The target was a tRNA-binding protein from Archaea.

Target sequence: MWDTTEDPRILLAERTCRYFENILANAKLPGRWDRRGALEALKKISSKVQEMKFSYIPPAELSRSEMAAEIQKKTARILECLGGEGWAERFLEAAKREERGRVEEHISRIRFSLNILYNLPARLALGEVSEPAYAVDIRAGRILSASAHPGRKELTLCKVSMGRALTVITNVKGVEEGATYAISLLPPRRIGGVLSEGMFLGSEDGLLKVEKGEGELLRRVEDKYLKEVRREVLTFIRGD

Starting minibinder sequence: MESREILNIMRKLFYNLSKLANKGKLTKEDVLELGARLRKNKDFFSKKELRRFLRAFKFYIEILEKRNDEFDEEEEEEEE

Modelled complex:
């Protein structure tokens, strides 16, 4: 029997609920939004994640469960509480110049949290996978642009598309615009003043290019490409 | 019977409890019987494995006790 109490996908979702609660409770976002409704929906999500954790239900069955559907429903409810379609743009438009960087960071953390919770069933559908790296989305990302980082010339600032544009910073040279790479979606981190929303999968042999369609969830990735993502996921689960 | 087989038996018992809980049919007798089985087999588990089972057992005890605040809040938020 699969041990759901040790499933990294469930453990990361559990940690994400606490991460997200802190944001929703404390973030200073400009304008009006339904903070109380968002927090109440998140409490329901957290309860369902606990039910999954102690269920011992096989991951493939769990992905199709009413628990999974309820998590998605309540995640969509949080999006409604934030203002629905265009919510992020409206917060940015309302932000004063001096608070824009902070508001952008809140938005990225919210997007990460919504992604983890909404796409949990898709990751569970991968089956009995114990590899911690698959606790976050690993997806095909098309490179829209690659340029020198404005404050750290040894770094490359990439704009990446997975249906929506993301910023990903790497220390690897020669990132090919228009090519598609394996990208992990991670909690946002500010590097030299620029917010990075994920990480290229790479090894000593370079970054992993893929032939998959833009935004497609990846599986069966070779272990050598997973080492850094695994470390980041385990660090996040522990709260370090 | 091997330690791995006993682990799988215990996991299956928790799986059965989760199915009953999801249908609203979980009884105190179901959880107490699982607790007795866990106690009977405890020497087949590592300390870490036993701790995981005890946390799962505690979770189902809490469900039965129906902590009013948690259950009332879930009930109230189900489609208003």

All structures and effects on binding described here came from computational prediction, and none was measured in a laboratory.

The first variant combined Y60→M and E77→D in the binder's third helix, and its predicted binding was greatly reduced. In the starting design, Y60 lay against target F54 and hydrogen-bonded to its backbone, whereas E77 had no stable contact with the target. The variant could not be placed reliably. Methionine has neither the ring nor the hydroxyl of tyrosine, making position 60 the likelier cause, although the changes were not separated.

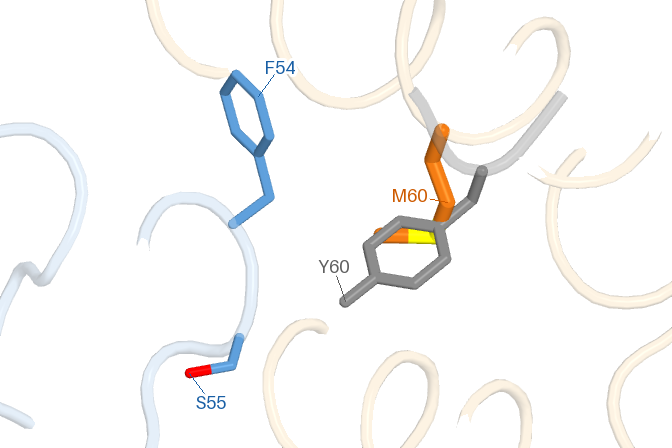
Y60→M near target F54 and S55, overlaid on the earlier pose, with the old side chain gray, the new one orange and target residues blue. In every panel, a dashed line is a polar contact in that particular model; the text counts only contacts that most of the models share.

R11→F, in the first helix, left predicted binding essentially unchanged. The arginine had formed a salt bridge with target D3 and a hydrogen bond to the backbone of target M1. Phenylalanine lost both but still rested against target M1, D3 and Y56, suggesting that good packing could substitute for the polar bonds. The change was not kept.

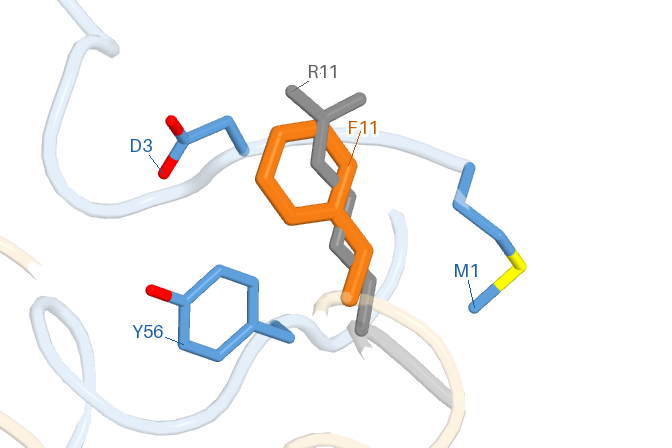
R11→F with target M1, D3 and Y56.

A variant carrying F14→G and E74→D scored far below the starting design. Binder F14 had packed against target Y56, while E74 made no lasting contact, and no dependable binding mode emerged after the changes. Glycine removes the aromatic ring and tends to destabilize helices, so it probably contributed more than the exchange of one acidic residue for another.

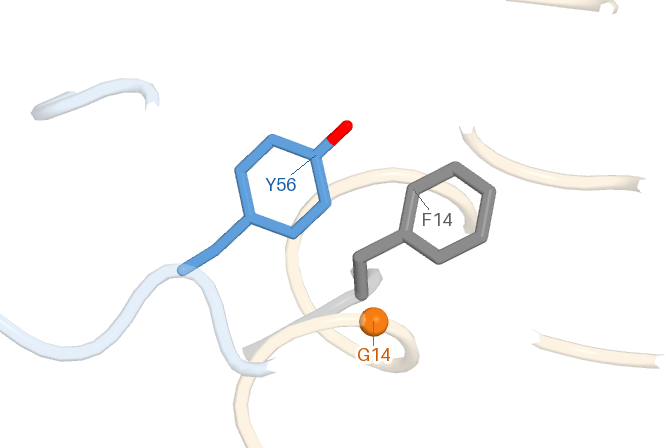
F14→G beside target Y56.

Together, F53→I and F59→Y had a strongly negative predicted effect. Binder F53 had only grazed target Y56, whereas F59 lay across target Q50, E51 and F54. The variant's position on the target was uncertain. A β-branched isoleucine might have disturbed the third helix, or the added hydroxyl might have fitted poorly in this setting, but the pair did not distinguish these possibilities.

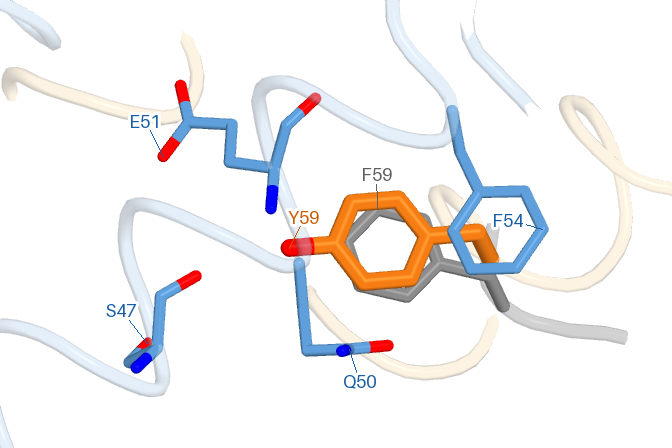
F59→Y among target S47, Q50, E51 and F54.

With Y15→I and R52→K, predicted binding stayed about level. Binder I15 retained the tyrosine's contacts with target M1, Y56 and I57 but did not reach P58. Binder K52 preserved the salt bridge to target E6 and added one to D3. Elsewhere, binder N8 gained packing against target M1, while R11 lost its packing against target D3 and S18 its hydrogen bond to the backbone of target S55. These gains and losses may have cancelled, and neither change was adopted.

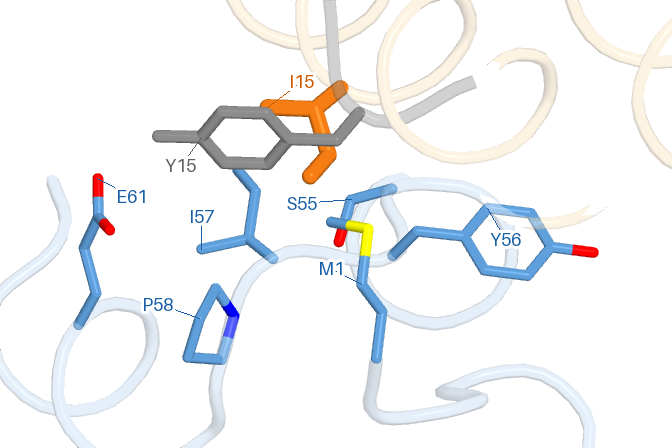
Y15→I with target M1, Y56, I57, P58 and nearby residues.

The K19→M variant also scored about the same as the starting design. A salt bridge with target E61 gave way to nonpolar contact with target I57. The position thus appeared able to use either neighbor to similar effect, and lysine was retained.

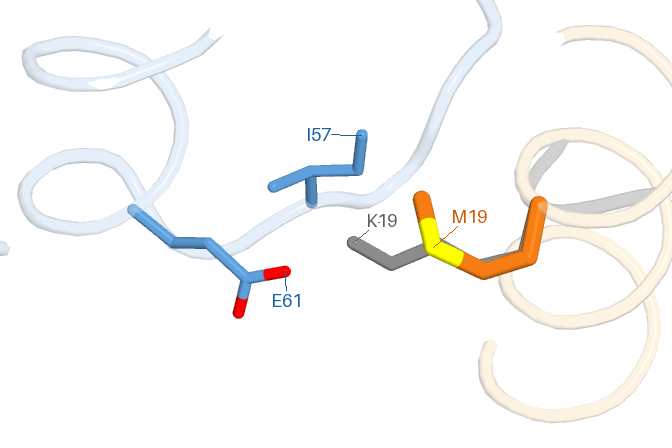
K19→M near target I57 and E61.

Pairing N8→A with N22→D sharply reduced predicted binding. Binder N8 had hydrogen-bonded to the backbone of target M1, and N22 sat at the fringe of target E51, I57 and M67. No well-defined complex was obtained. Alanine cannot make that side-chain bond, and aspartate would bring a negative charge near target E51, so either change could have been responsible.

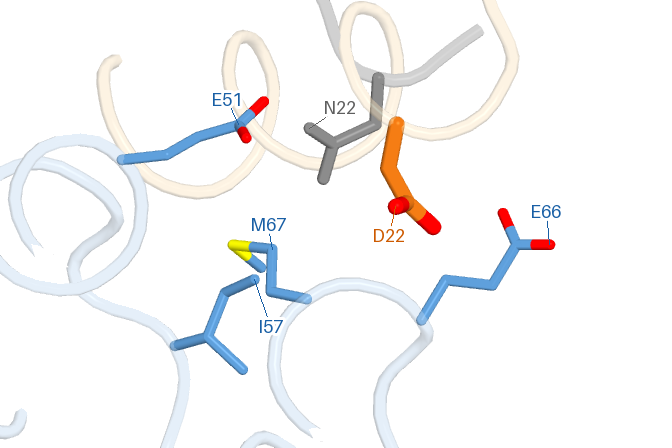
N22→D with target E51, I57, E66 and M67.

The variant with R11→G and E77→Y was predicted to bind much more weakly, and it had no reliable placement. Binder position 77 had been outside the interface, whereas glycine at position 11 removed the side chain that covered target M1, D3 and Y56. Since phenylalanine had been tolerated there, lost bulk or a more flexible helix was a likelier explanation than lost charge.

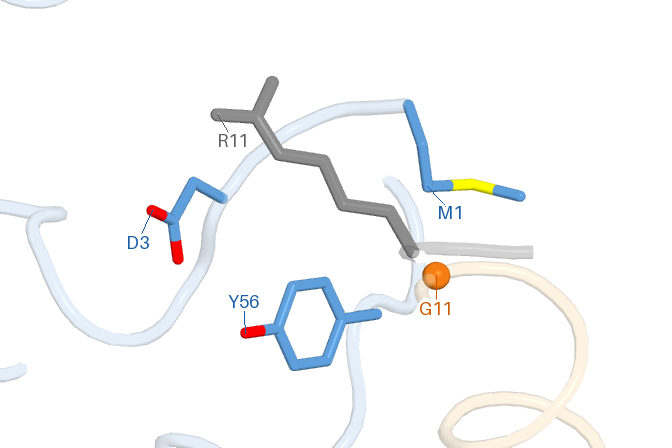
R11→G beside target M1, D3 and Y56.

A56→S, in the third helix, improved predicted binding. The alanine had touched target F54, while the serine sat against target Y56 and formed a hydrogen bond with it. The benefit plausibly came from giving that tyrosine a polar partner with very little added bulk. This variant became the best design so far and the basis for the next changes.

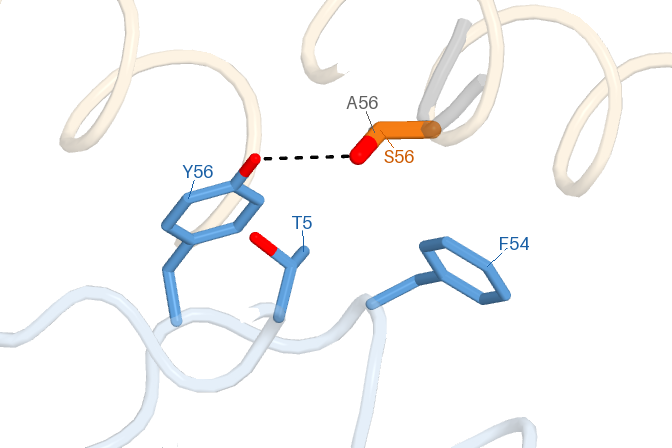
A56→S with target T5, F54 and Y56.

Adding N8→R and F14→Y gave a variant that scored far below the best design so far. Binder N8 had bonded to the backbone of target M1 and F14 had met target Y56, but the arrangement of their replacements could not be established. A long, charged arginine or an extra hydroxyl in an aromatic contact might each have been hard to accommodate.

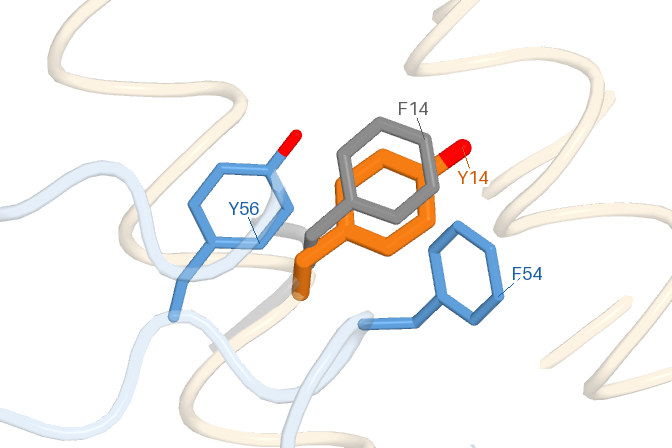
F14→Y near target F54 and Y56.

The combination of R11→F and N22→Q was predicted to bind more tightly. Binder F11 again packed against target M1, D3 and Y56 without the arginine's polar bonds. Binder Q22 only brushed target I57 and M67, no longer reaching E51, and binder N8 lost its hydrogen bond to target M1, which was evidently dispensable here. These contacts did not explain the gain. R11→F had been neutral alone, so the glutamine or an interplay with binder S56 may have mattered. Both changes were carried forward.

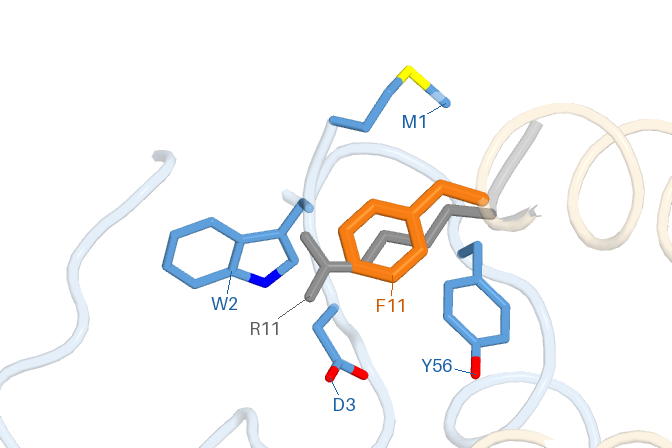
R11→F among target M1, W2, D3 and Y56.

F53→L together with F59→Y had a positive predicted effect, and both joined the best design so far. Binder L53 remained marginal to target Y56, while Y59 kept contact with target Q50 and F54 but not E51. The same tyrosine had fared very poorly alongside F53→I. Leucine suits helices better than isoleucine does, which could account for the difference, but the binder had also acquired other changes in between, and neither member of this pair could be credited alone.

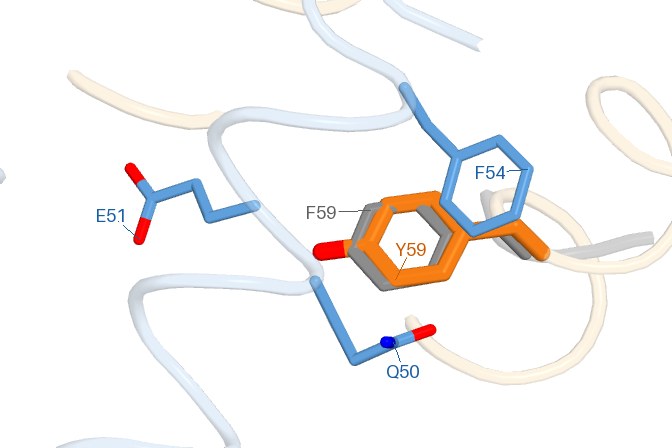
F59→Y with target Q50, E51 and F54.

Predicted binding was greatly reduced by N8→Q combined with R52→N. By this stage binder N8 made only slight contact with target M1, whereas R52 formed a salt bridge with target D3 and leaned on E6. The variant lacked a credible bound arrangement. Asparagine is short and neutral, so the loss of charge pairing was the more obvious suspect.

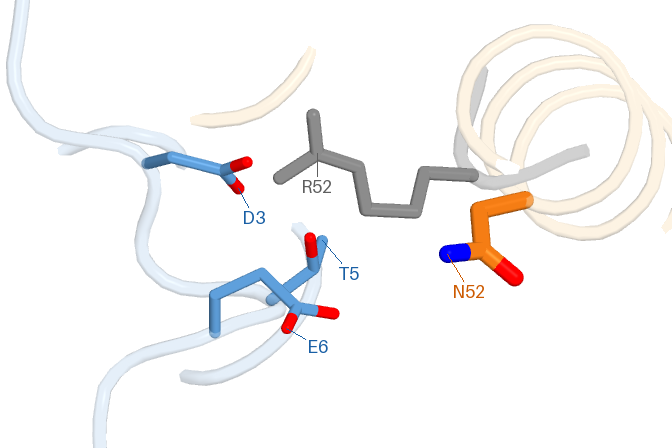
R52→N near target D3, T5 and E6, superimposed on the earlier pose.

The single change K12→L scored far below the best design so far. The lysine had scarcely reached target M1, yet the leucine variant could not be positioned with confidence. So slight a contact did not account for the result. An effect on the binder's surface charge or fold was possible.

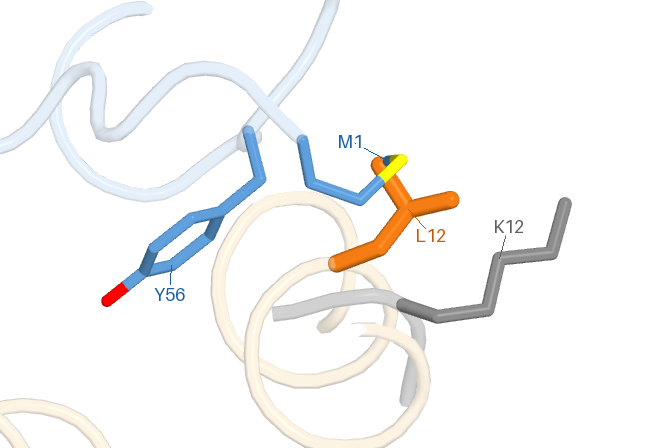
K12→L near target M1 and Y56, overlaid on the earlier pose.

On its own, R52→N had a strongly negative predicted effect, again leaving the complex ill defined. It was therefore sufficient for a large loss without N8→Q. Taken with the earlier tolerance of a variant bearing lysine here, this suggested that binder position 52 needed a long, positively charged side chain to reach the acidic target residues D3 and E6.

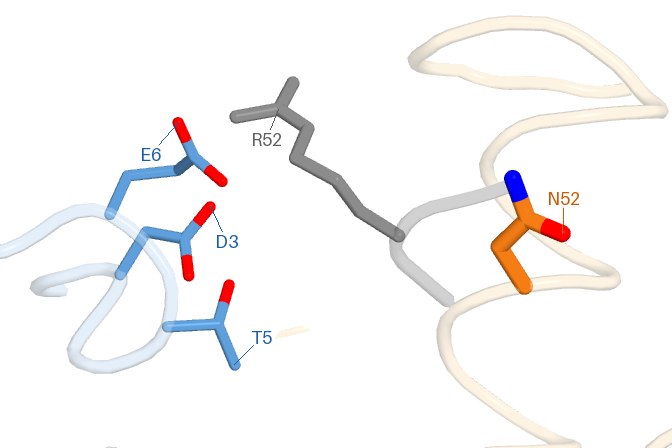
R52→N with target D3, T5 and E6, shown on the earlier pose.

The R55→D variant was predicted to bind far more weakly. Binder R55 had rested on target F54 while lying close to the like charge of target K53. Aspartate might have been expected to relieve that repulsion, but no trustworthy binding mode was found. It was probably too short to replace the packing, and it added negative charge near an acidic part of the target.

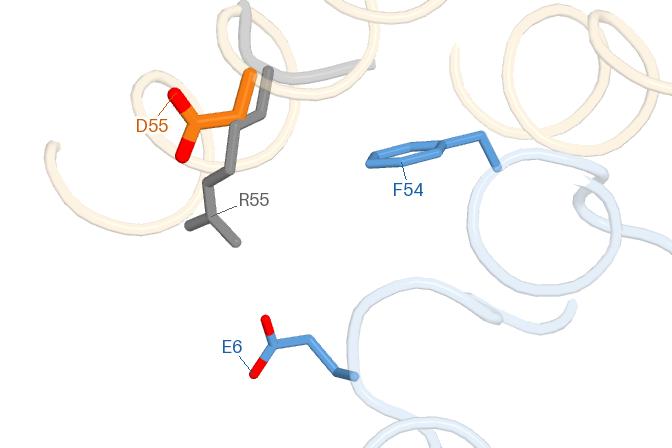
R55→D near target E6 and F54, superimposed on the earlier pose.

With Y15→F, predicted binding was much reduced. Binder Y15 had packed against target M1, Y56 and I57, and the variant had no secure placement despite keeping the ring. No hydrogen bond had been identified for the hydroxyl, and an earlier variant containing Y15→I had been tolerated, so the contacts left this loss unexplained.

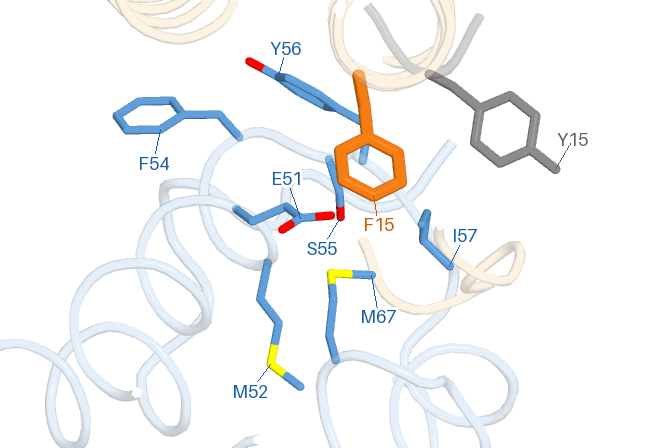
Y15→F with target F54, S55, Y56, I57 and surrounding residues.

The best design overall carried R11→F, N22→Q, F53→L, A56→S and F59→Y. It scored far above the starting design, and its interface was predicted with confidence.

Final sequence: MESREILNIMFKLFYNLSKLAQKGKLTKEDVLELGARLRKNKDFFSKKELRRLLRSFKYYIEILEKRNDEFDEEEEEEEE

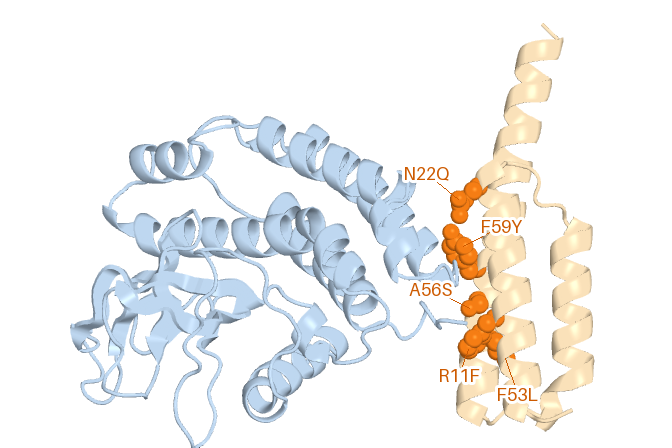
The final complex, with the target pale blue, the binder pale orange and side chains that differ from the start shown as orange spheres.

Overall, the predictions favored a binder that surrounded the target's loop residues F54 and Y56 with large, mostly aromatic side chains from two helices. On the first helix, F11, F14 and Y15 gathered around target Y56, and S18 hydrogen-bonded to the backbone of target S55. Position 11 accepted arginine or phenylalanine, and position 19 accepted lysine, which paired with target E61, or methionine. On the third helix, R55, Y59 and Y60 enclosed target F54, with Y60 also bonding to its backbone. The clearest single-change evidence supported a small hydrogen-bonding residue, serine, at position 56 and a long cation at position 52 facing target D3 and E6. Binder Q22, L53 and Y59 were favored only as members of pairs.

The predictions argued against short neutral or acidic replacements for binder R52 and R55, respectively, and, for unclear reasons, against K12→L and Y15→F. On the less direct evidence of paired changes, they also disfavored glycine at positions 11 and 14, tyrosine at 14, alanine or arginine at 8, aspartate at 22, isoleucine at 53 and methionine at 60.